# Fitting a nanobody to a DUF3718 protein

The target, a DUF3718 domain-containing protein from Colwelliaceae, presents a largely helical site where hydrophobic side chains lie among charged and polar ones. A binder has to cover the greasy parts without burying polar groups that then lack a partner. All structures and binding effects described here are computed, not measured.

Target sequence: MNTFKLFTTTAMTCSVLSIVSFSSYAMDKHIETALIDVCKSTLTNNVTKYQKTADSYNLRNKIVAMKVMCNGEDIITFAQKYGANKTAARLEGSISGKVNIIDVAAIEKINVNFQL

Starting nanobody (VHH): EVQLVESGGGVVQPGGSLRLSCAASGFTVSDAALYWYRQAAGIERELIAYILGLDTINYVDSVKGRFTISRDNSENTMYLQMNSLRAEDTGLYYCARIGLIFDDDTLKLVPETHWGQGTLVTVSS

Here is the predicted structure of the unmutated complex.
């Protein structure tokens, strides 16, 4: 039946477009995975490893320092708590200078929880 | 411009093997977190494996021991070696790079995803 084949081919083209819509569900899990990865990378106390991790997600150090919380603590405090002073200093250095207290207070923090 | 192109899909019998490739341009594969997904007909798309910037690798249970993710920086390509293929592995396979951008207007982190076009794997007798 040639006419059924032609119409079914057209319908298959429409279903290819629906495949893209699944990415929104995966994105929430990937955001969590990415920020856990960044939190854990600070505990290496290795600035190169931390920086490679942040860069792999296109995350700038200033944004990490200002927005990311690890197990309920800001990422700088988290790193210091576990003795990762080199990575903590890298993050502190990213927010020194022109950051004012009001801008920091207005930024919504994102917390991730994970097992050490 | 970031682009990802999958290849290596095809028709194989159960127990067979395929190697999928995800060729990257506009970035270096060793500098990114990269992901493999698949979608079977009538089923929600699923994440199956990923490799992070420090080479941490993870697999979902259904593919552990059968699939191996890797990347080759000289070819700027990520791979998925699929062994011991089963009928339930049939589907459209995608690679992805998922980064985050800070939206200055909303003050929120939002995902920025680059997808390949997909490559079809069919496991049938």
């Amino acid at each position: 039946m040639n006419t059924f084949k032609l119409f079914t081919t057209t319908a298959m083209t429409c279903s290819v477009l629906s495949i893209v819509s699944f990415s929104s569900y995966a994105m929430d899990k990937h955001i969590e995975t990415a920020l856990i990865d960044v939190c854990k990378s600070t505990l290496t106390n290795n600035v190169t490893k931390y920086q490679k991790t942040a860069d792999s997600y296109n995350l700038r150090n200033k944004i990490v320092a200002m927005k990311v919380m690890c197990n309920g603590e800001d990422i700088i405090t988290f790193a210091q708590k576990y003795g990762a002073n080199k990575t903590a200093a890298r993050l502190e250095g990213s927010i020194s200078g022109k950051v004012n207290i009001i801008d920091v207070a207005a930024i919504e923090k994102i917390n991730v929880n994970f097992q050490l | 411009e970031v682009q990802l192109v999958e290849s290596g899909g095809g028709v194989v019998q159960p127990g067979g093997s395929l190697r999928l490739s995800c060729a990257a341009s506009g970035f270096t594969v060793s500098d990114a977190a990269l992901y493999w997904y698949r979608q079977a007909a009538g089923i929600e798309r699923e994440l199956i494996a990923y490799i992070l910037g420090l080479d941490t690798i993870n697999y979902v249970d259904s593919v552990k021991g059968r699939f191996t993710i890797s990347r080759d920086n000289s070819e700027n390509t990520m791979y998925l070696q699929m062994n011991s293929l089963r009928a339930e592995d049939t589907g459209l396979y995608y690679c992805a790079r998922i980064g985050l951008i800070f939206d200055d207007d909303t003050l929120k982190l939002v995902p920025e995803t680059h997808w390949g076009q997909g490559t079809l794997v069919t496991v049938s007798s």

Residues are numbered sequentially along each chain, not by an antibody scheme. At the start, the binder's CDR3 lays L100, F102, L109 and P111 over target I31, L35, L59, I63 and I110. In CDR1, D31 forms a salt bridge with target K52, while L52 in CDR2 rests against target D37.

## Round 1: I98->V and G99->Q

With I98->V and G99->Q in CDR3, the modelled interface improves. Valine is one carbon smaller than isoleucine but still meets target H30. Where glycine only grazes target Y57, glutamine supplies a side chain that lies against target N58. Binder Y50 also gains contact with target T33. Neither mutation can be credited alone, and both are carried forward.

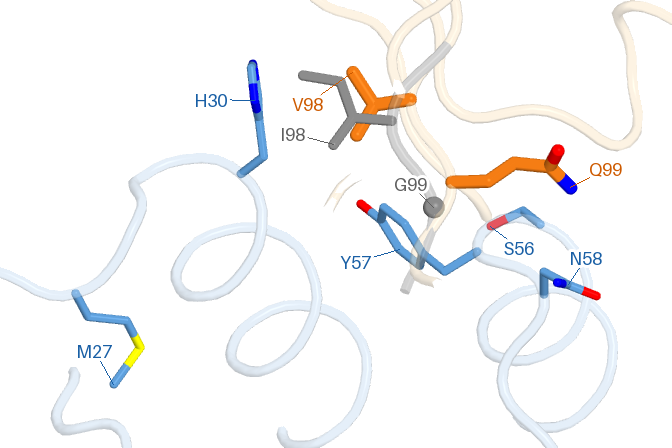
I98->V and G99->Q near target H30, Y57 and N58, with old side chains in gray, new ones in orange and target residues in blue. Each close-up shows one of several predicted models, with close polar atoms joined by dashes; some don't hold up in repeat predictions, and the text doesn't count them.

## Round 2: Y35->N

The CDR1 mutation Y35->N scores far below the best design so far. The tyrosine now only brushes target T33 and Y57, yet with asparagine the binder cannot be placed reliably. Such light contacts do not explain the loss, though the ring may help shape the binding face.

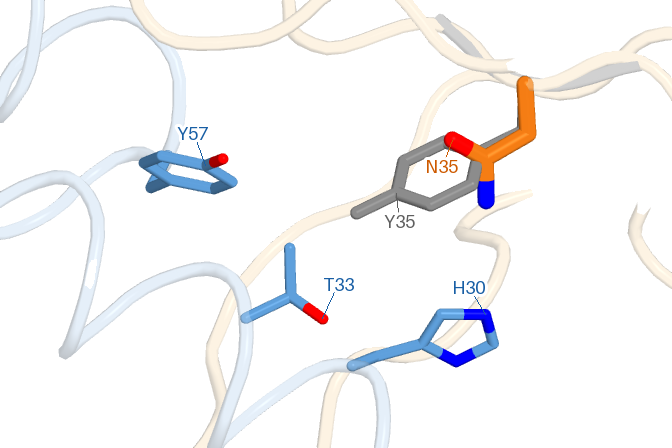
Y35->N laid onto the earlier pose, with target H30, T33 and Y57.

## Round 3: L107->F and L109->E

Together, L107->F and L109->E in CDR3 are computed to be strongly unfavorable. Binder L107 hydrogen-bonds through its backbone to target K67, and binder L109 nestles among target L35, L59 and I110. The variant has no dependable binding geometry. A carboxylate in that hydrophobic cluster is a likely cause, but the bulkier phenylalanine may contribute.

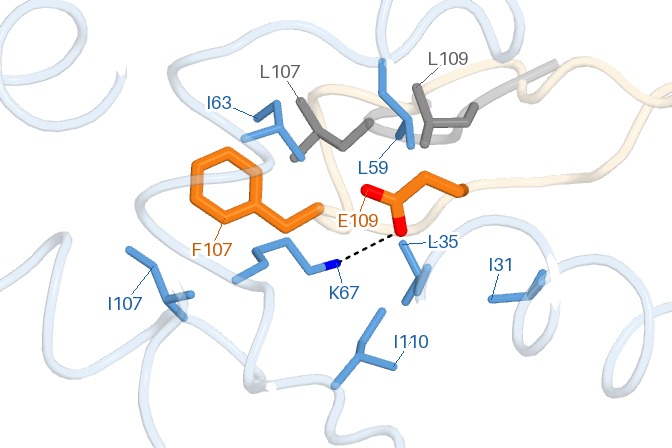
L107->F and L109->E, with target L35, L59, K67 and I110.

## Round 4: V98->G

The predicted effect of V98->G in CDR3 is strongly negative. Valine sits against target H30, and without it the binder's placement becomes uncertain. Glycine offers no side chain for that contact and may also loosen the base of the loop.

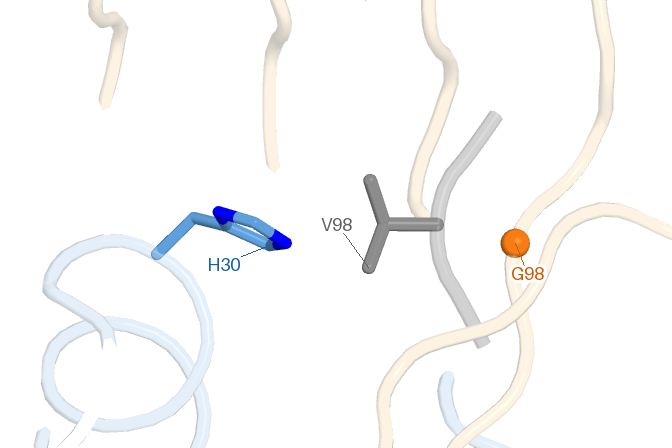
V98->G beside target H30.

## Round 5: L52->K

When CDR2 takes L52->K, the modelled interface deteriorates. Lysine keeps leucine's contact with target D37 and also reaches target Y57, to which it hydrogen-bonds. The contacts alone do not account for the decline. No salt bridge to target D37 appears, so the cost of partly burying a charge may go unpaid.

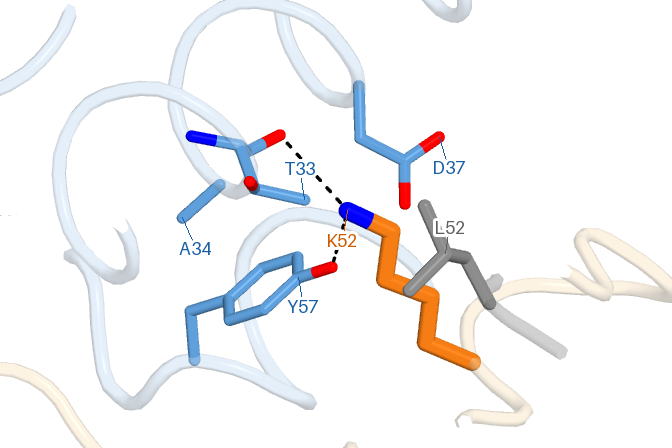
L52->K with target T33, A34, D37 and Y57.

## Round 6: T113->D

T113->D, near the end of CDR3, is computed to be highly unfavorable. Threonine makes only glancing contact with target H30, while the aspartate variant yields no trustworthy complex. A charge may be poorly accommodated here, but so faint a contact leaves the cause open.

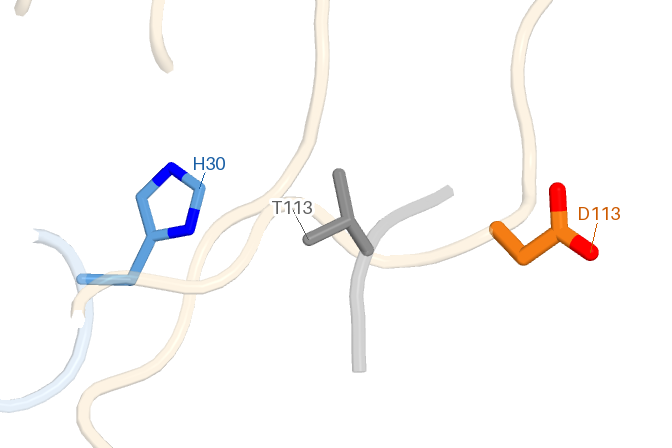
T113->D laid onto the earlier pose, beside target H30.

## Round 7: A33->F

A33->F in CDR1 makes the modelled interface deteriorate sharply. Alanine fits against target Y57. Phenylalanine reaches target T33 as well, but the binder shifts. Binder L54 loses target K49, binder L100 loses target A34, and binder L109 trades target L35 for I31. The ring seems too large for this spot, gaining a local contact at the expense of distant ones.

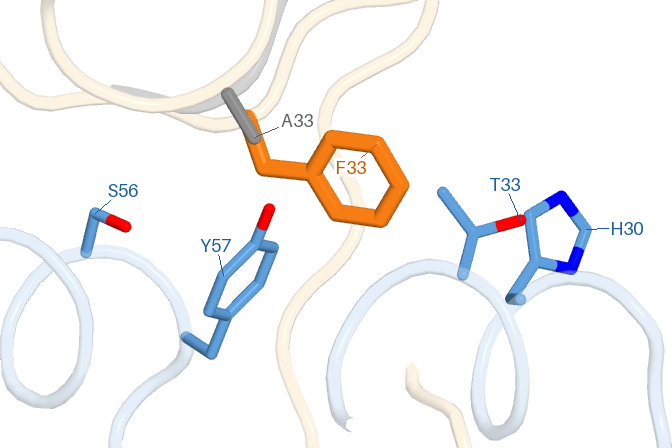
A33->F with target H30, T33, S56 and Y57.

## Round 8: L52->S and D103->E

Combining L52->S in CDR2 with D103->E in CDR3 has a strongly negative predicted effect. Serine touches target Y57 instead of D37, and binder position 103 has no lasting target contact in either form. The binder moves, gaining backbone hydrogen bonds to target S56 and N58 but losing, among other contacts, the hydrogen bond from its framework Y37 to target H30. Loss of leucine's bulk is the more plausible cause, though it is not isolated.

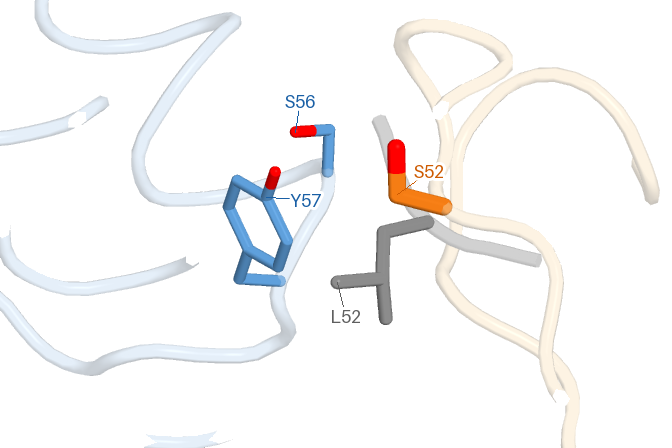
L52->S near target S56 and Y57, with the old binder laid onto the new pose.

## Round 9: Y35->L

Y35->L in CDR1 scores far below the best design so far. Tyrosine's light touch on target T33 and Y57 gives way to an uncertain complex. Since both a polar and a hydrophobic replacement fare badly, the position probably needs something more specific, such as tyrosine's flat ring or its hydroxyl.

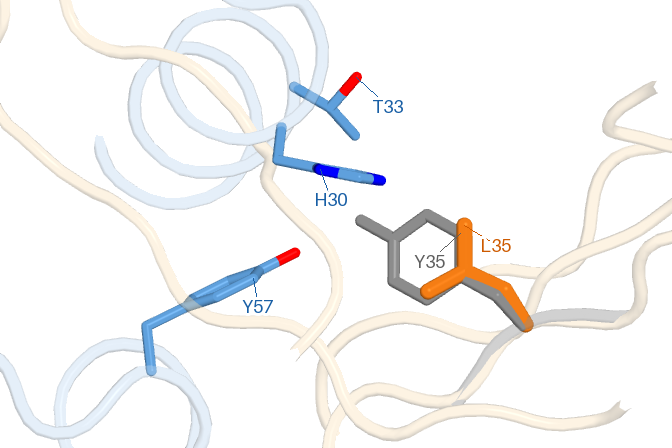
Y35->L laid onto the earlier pose, with target H30, T33 and Y57.

## Round 10: L52->S and E112->D

The modelled interface deteriorates greatly with L52->S in CDR2 and E112->D in CDR3. Binder L52 leans on target D37, whereas binder E112 has no steady partner on the target. No credible arrangement emerges for the variant. Serine at 52 is common to two poor results, which casts suspicion on it, although the shorter acid could disturb CDR3 internally.

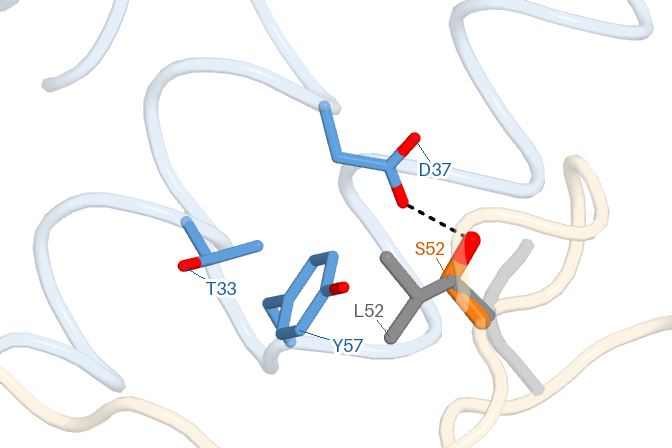
L52->S with target T33, D37 and Y57.

## Round 11: T56->I

T56->I in CDR2 is computed to be favorable. Threonine makes no persistent contact, but isoleucine lies against target K40, plausibly using the hydrocarbon stem of the lysine. Hydrogen bonds also appear from binder Y35 to target T33, and from the backbones of binder D31 and G53 to target S56 and D37, respectively. The mutation is kept.

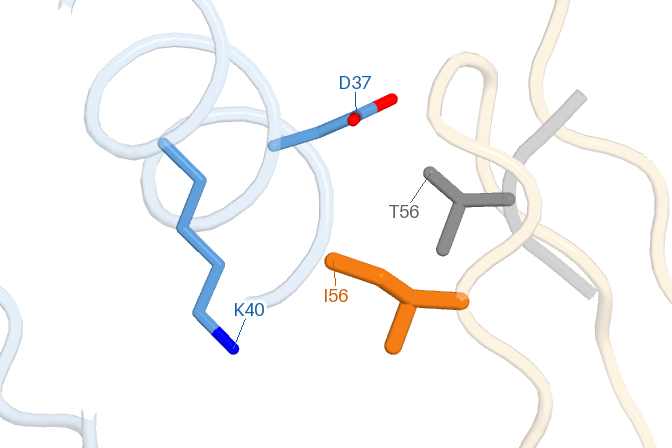
T56->I with target D37 and K40.

## Round 12: D31->N and L52->F

For D31->N in CDR1 with L52->F in CDR2, the predicted effect is strongly negative. Beforehand, binder D31 contacts target K52 and S56, and binder L52 contacts target D37. Afterwards, the binder has no well-defined position. Removing a negative charge beside a lysine could hurt, as could crowding by the new ring, and this pair cannot separate the two.

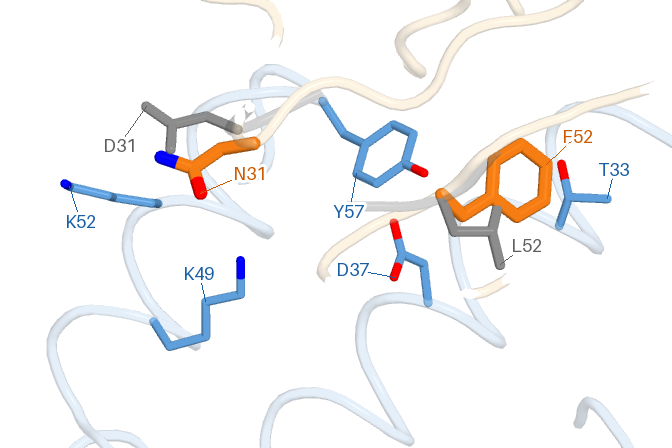
D31->N and L52->F laid onto the earlier pose, with target D37, K52 and Y57.

## Round 13: L100->N

L100->N in CDR3 scores far below the best design so far. Leucine sits among target I31, A34 and L59 while its backbone hydrogen-bonds to target Y57 and N58. The asparagine variant cannot be positioned with confidence. An amide of similar size is probably a poor match for this nonpolar patch.

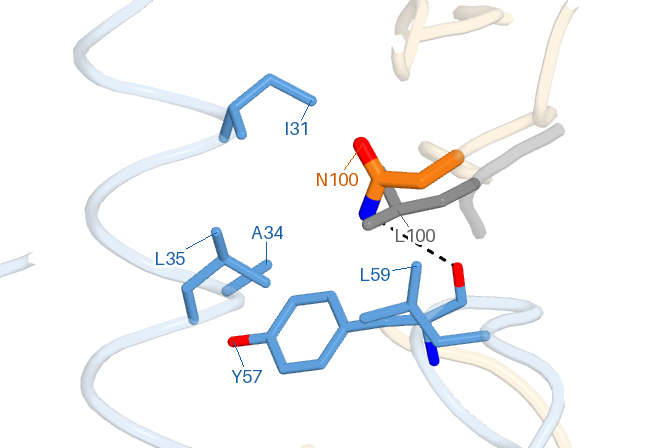
L100->N with target I31, A34, L35, Y57 and L59.

## Round 14: L109->K

The CDR3 mutation L109->K is computed to be very unfavorable. Leucine contacts target L35, L59, K67 and I110, whereas lysine leaves the complex unresolved. It would bring a positive charge into hydrophobic surroundings, next to another lysine. Together with round 3, this suggests that neither charge suits the position.

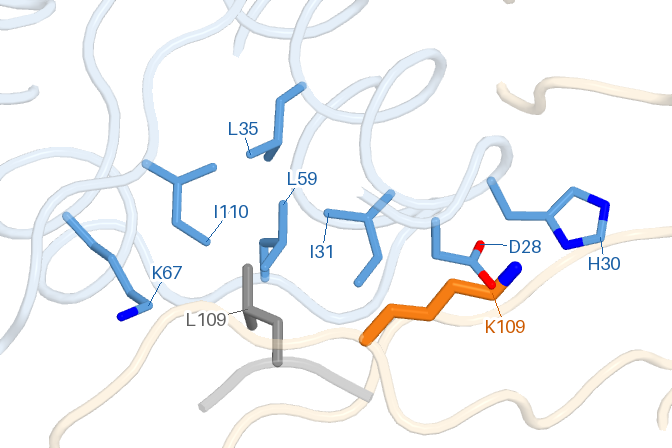
L109->K laid onto the earlier pose, with target L35, L59, K67 and I110.

## Round 15: L54->G

L54->G in CDR2 scores above the best design so far. Leucine at this stage contacts target K40 and S41, while glycine merely skims target K52. Nearby, binder A33 settles against target S56 with a backbone-to-backbone hydrogen bond, and binder Y35 switches its hydrogen bond from target T33 to Y57. The backbone bonds that binder D31 and G53 gain in round 11 disappear. Less bulk or more backbone freedom may let the neighbors seat better. The mutation is carried forward.

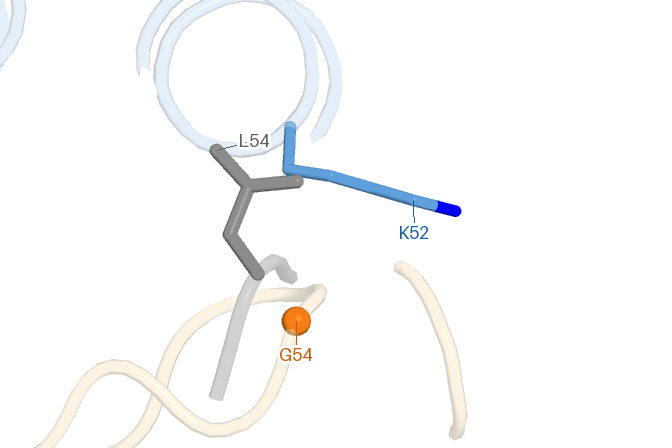
L54->G near target K52, with the old binder laid onto the new pose.

## Round 16: V98->G

Repeated in the updated design, V98->G has a strongly negative predicted effect. Valine now contacts target H30 and Y57, whereas glycine only grazes target S56 and Y57. Binder Y35 loses its packing against target T33 and Y57, as does binder Y37 against target H30. This CDR3 valine thus appears to support the tyrosines as well as touching the target itself.

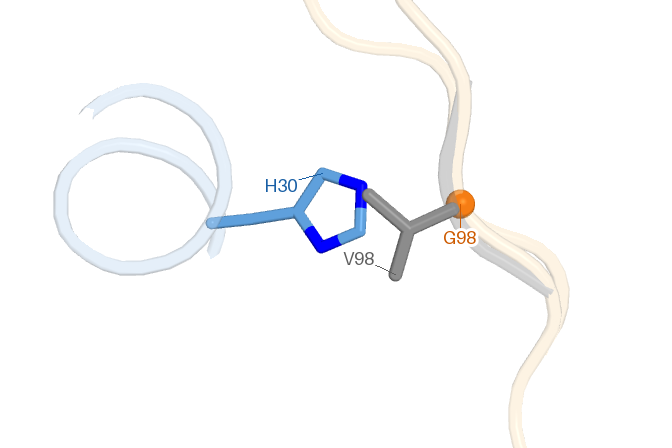
V98->G beside target H30, with the old binder laid onto the new pose.

## Round 17: L52->F and I56->L

With L52->F and I56->L in CDR2, the modelled interface deteriorates severely. Binder L52 now spans target D37, T53, S56 and Y57, of which phenylalanine retains only D37. Binder position 56 stays marginal, moving from target K49 and T53 toward D37 and K40. Binder A33 loses its hold on target S56, and binder Y35 regains a hydrogen bond to target T33 but no longer lies against Y57. A poorly fitting ring is a reasonable guess, though phenylalanine is never tested here alone.

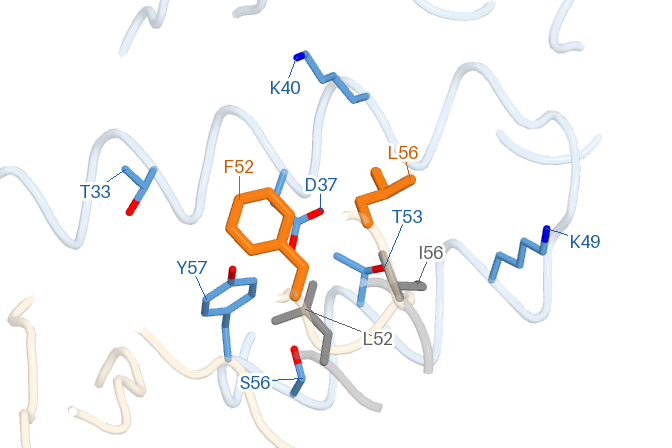
L52->F and I56->L, with target D37, K40, K49, T53, S56 and Y57.

## The resulting design

The best design overall comes from round 15 and carries L54->G, T56->I, I98->V and G99->Q. It scores far above the start, and its interface is predicted with confidence.

Final sequence: EVQLVESGGGVVQPGGSLRLSCAASGFTVSDAALYWYRQAAGIERELIAYILGGDIINYVDSVKGRFTISRDNSENTMYLQMNSLRAEDTGLYYCARVQLIFDDDTLKLVPETHWGQGTLVTVSS

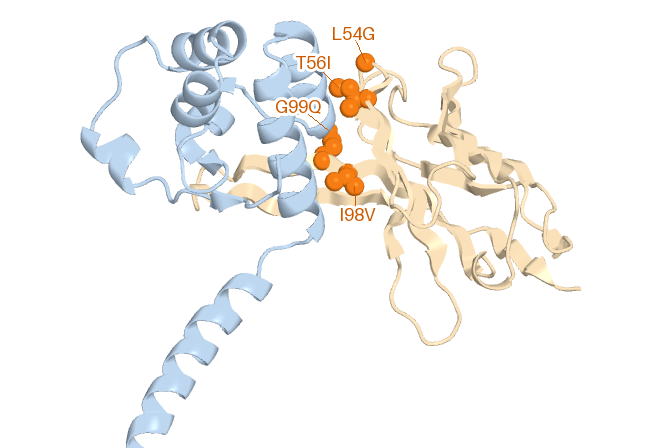
The whole final complex, with the target in pale blue, the binder in pale orange and side chains that differ from the start as orange spheres.

## What this target wants from a binder

The predictions favor a hydrophobic CDR3 core, with binder L100 and L109 covering target I31, A34, L35, L59 and I110, and binder F102 against target I63. Around target H30 and Y57, they favor tyrosine at binder position 35, a small residue at 33 and a compact branched one at 98, with binder Y37, T113 and W115 also meeting the histidine. Binder Q99 lies against target N58. Salt bridges join binder D31, D104 and K108 to target K52, R60 and E108, respectively, though none is tested in isolation.

In CDR2, the predictions favor leucine at 52, glycine at 54 and isoleucine at 56. They disfavor polar or charged replacements for binder L52, L100 and L109, an aromatic ring at 33 and probably at 52, smaller substitutes for Y35, glycine at 98 and aspartate at 113. Above all, they favor side chains sized so that their neighbors stay seated on the target.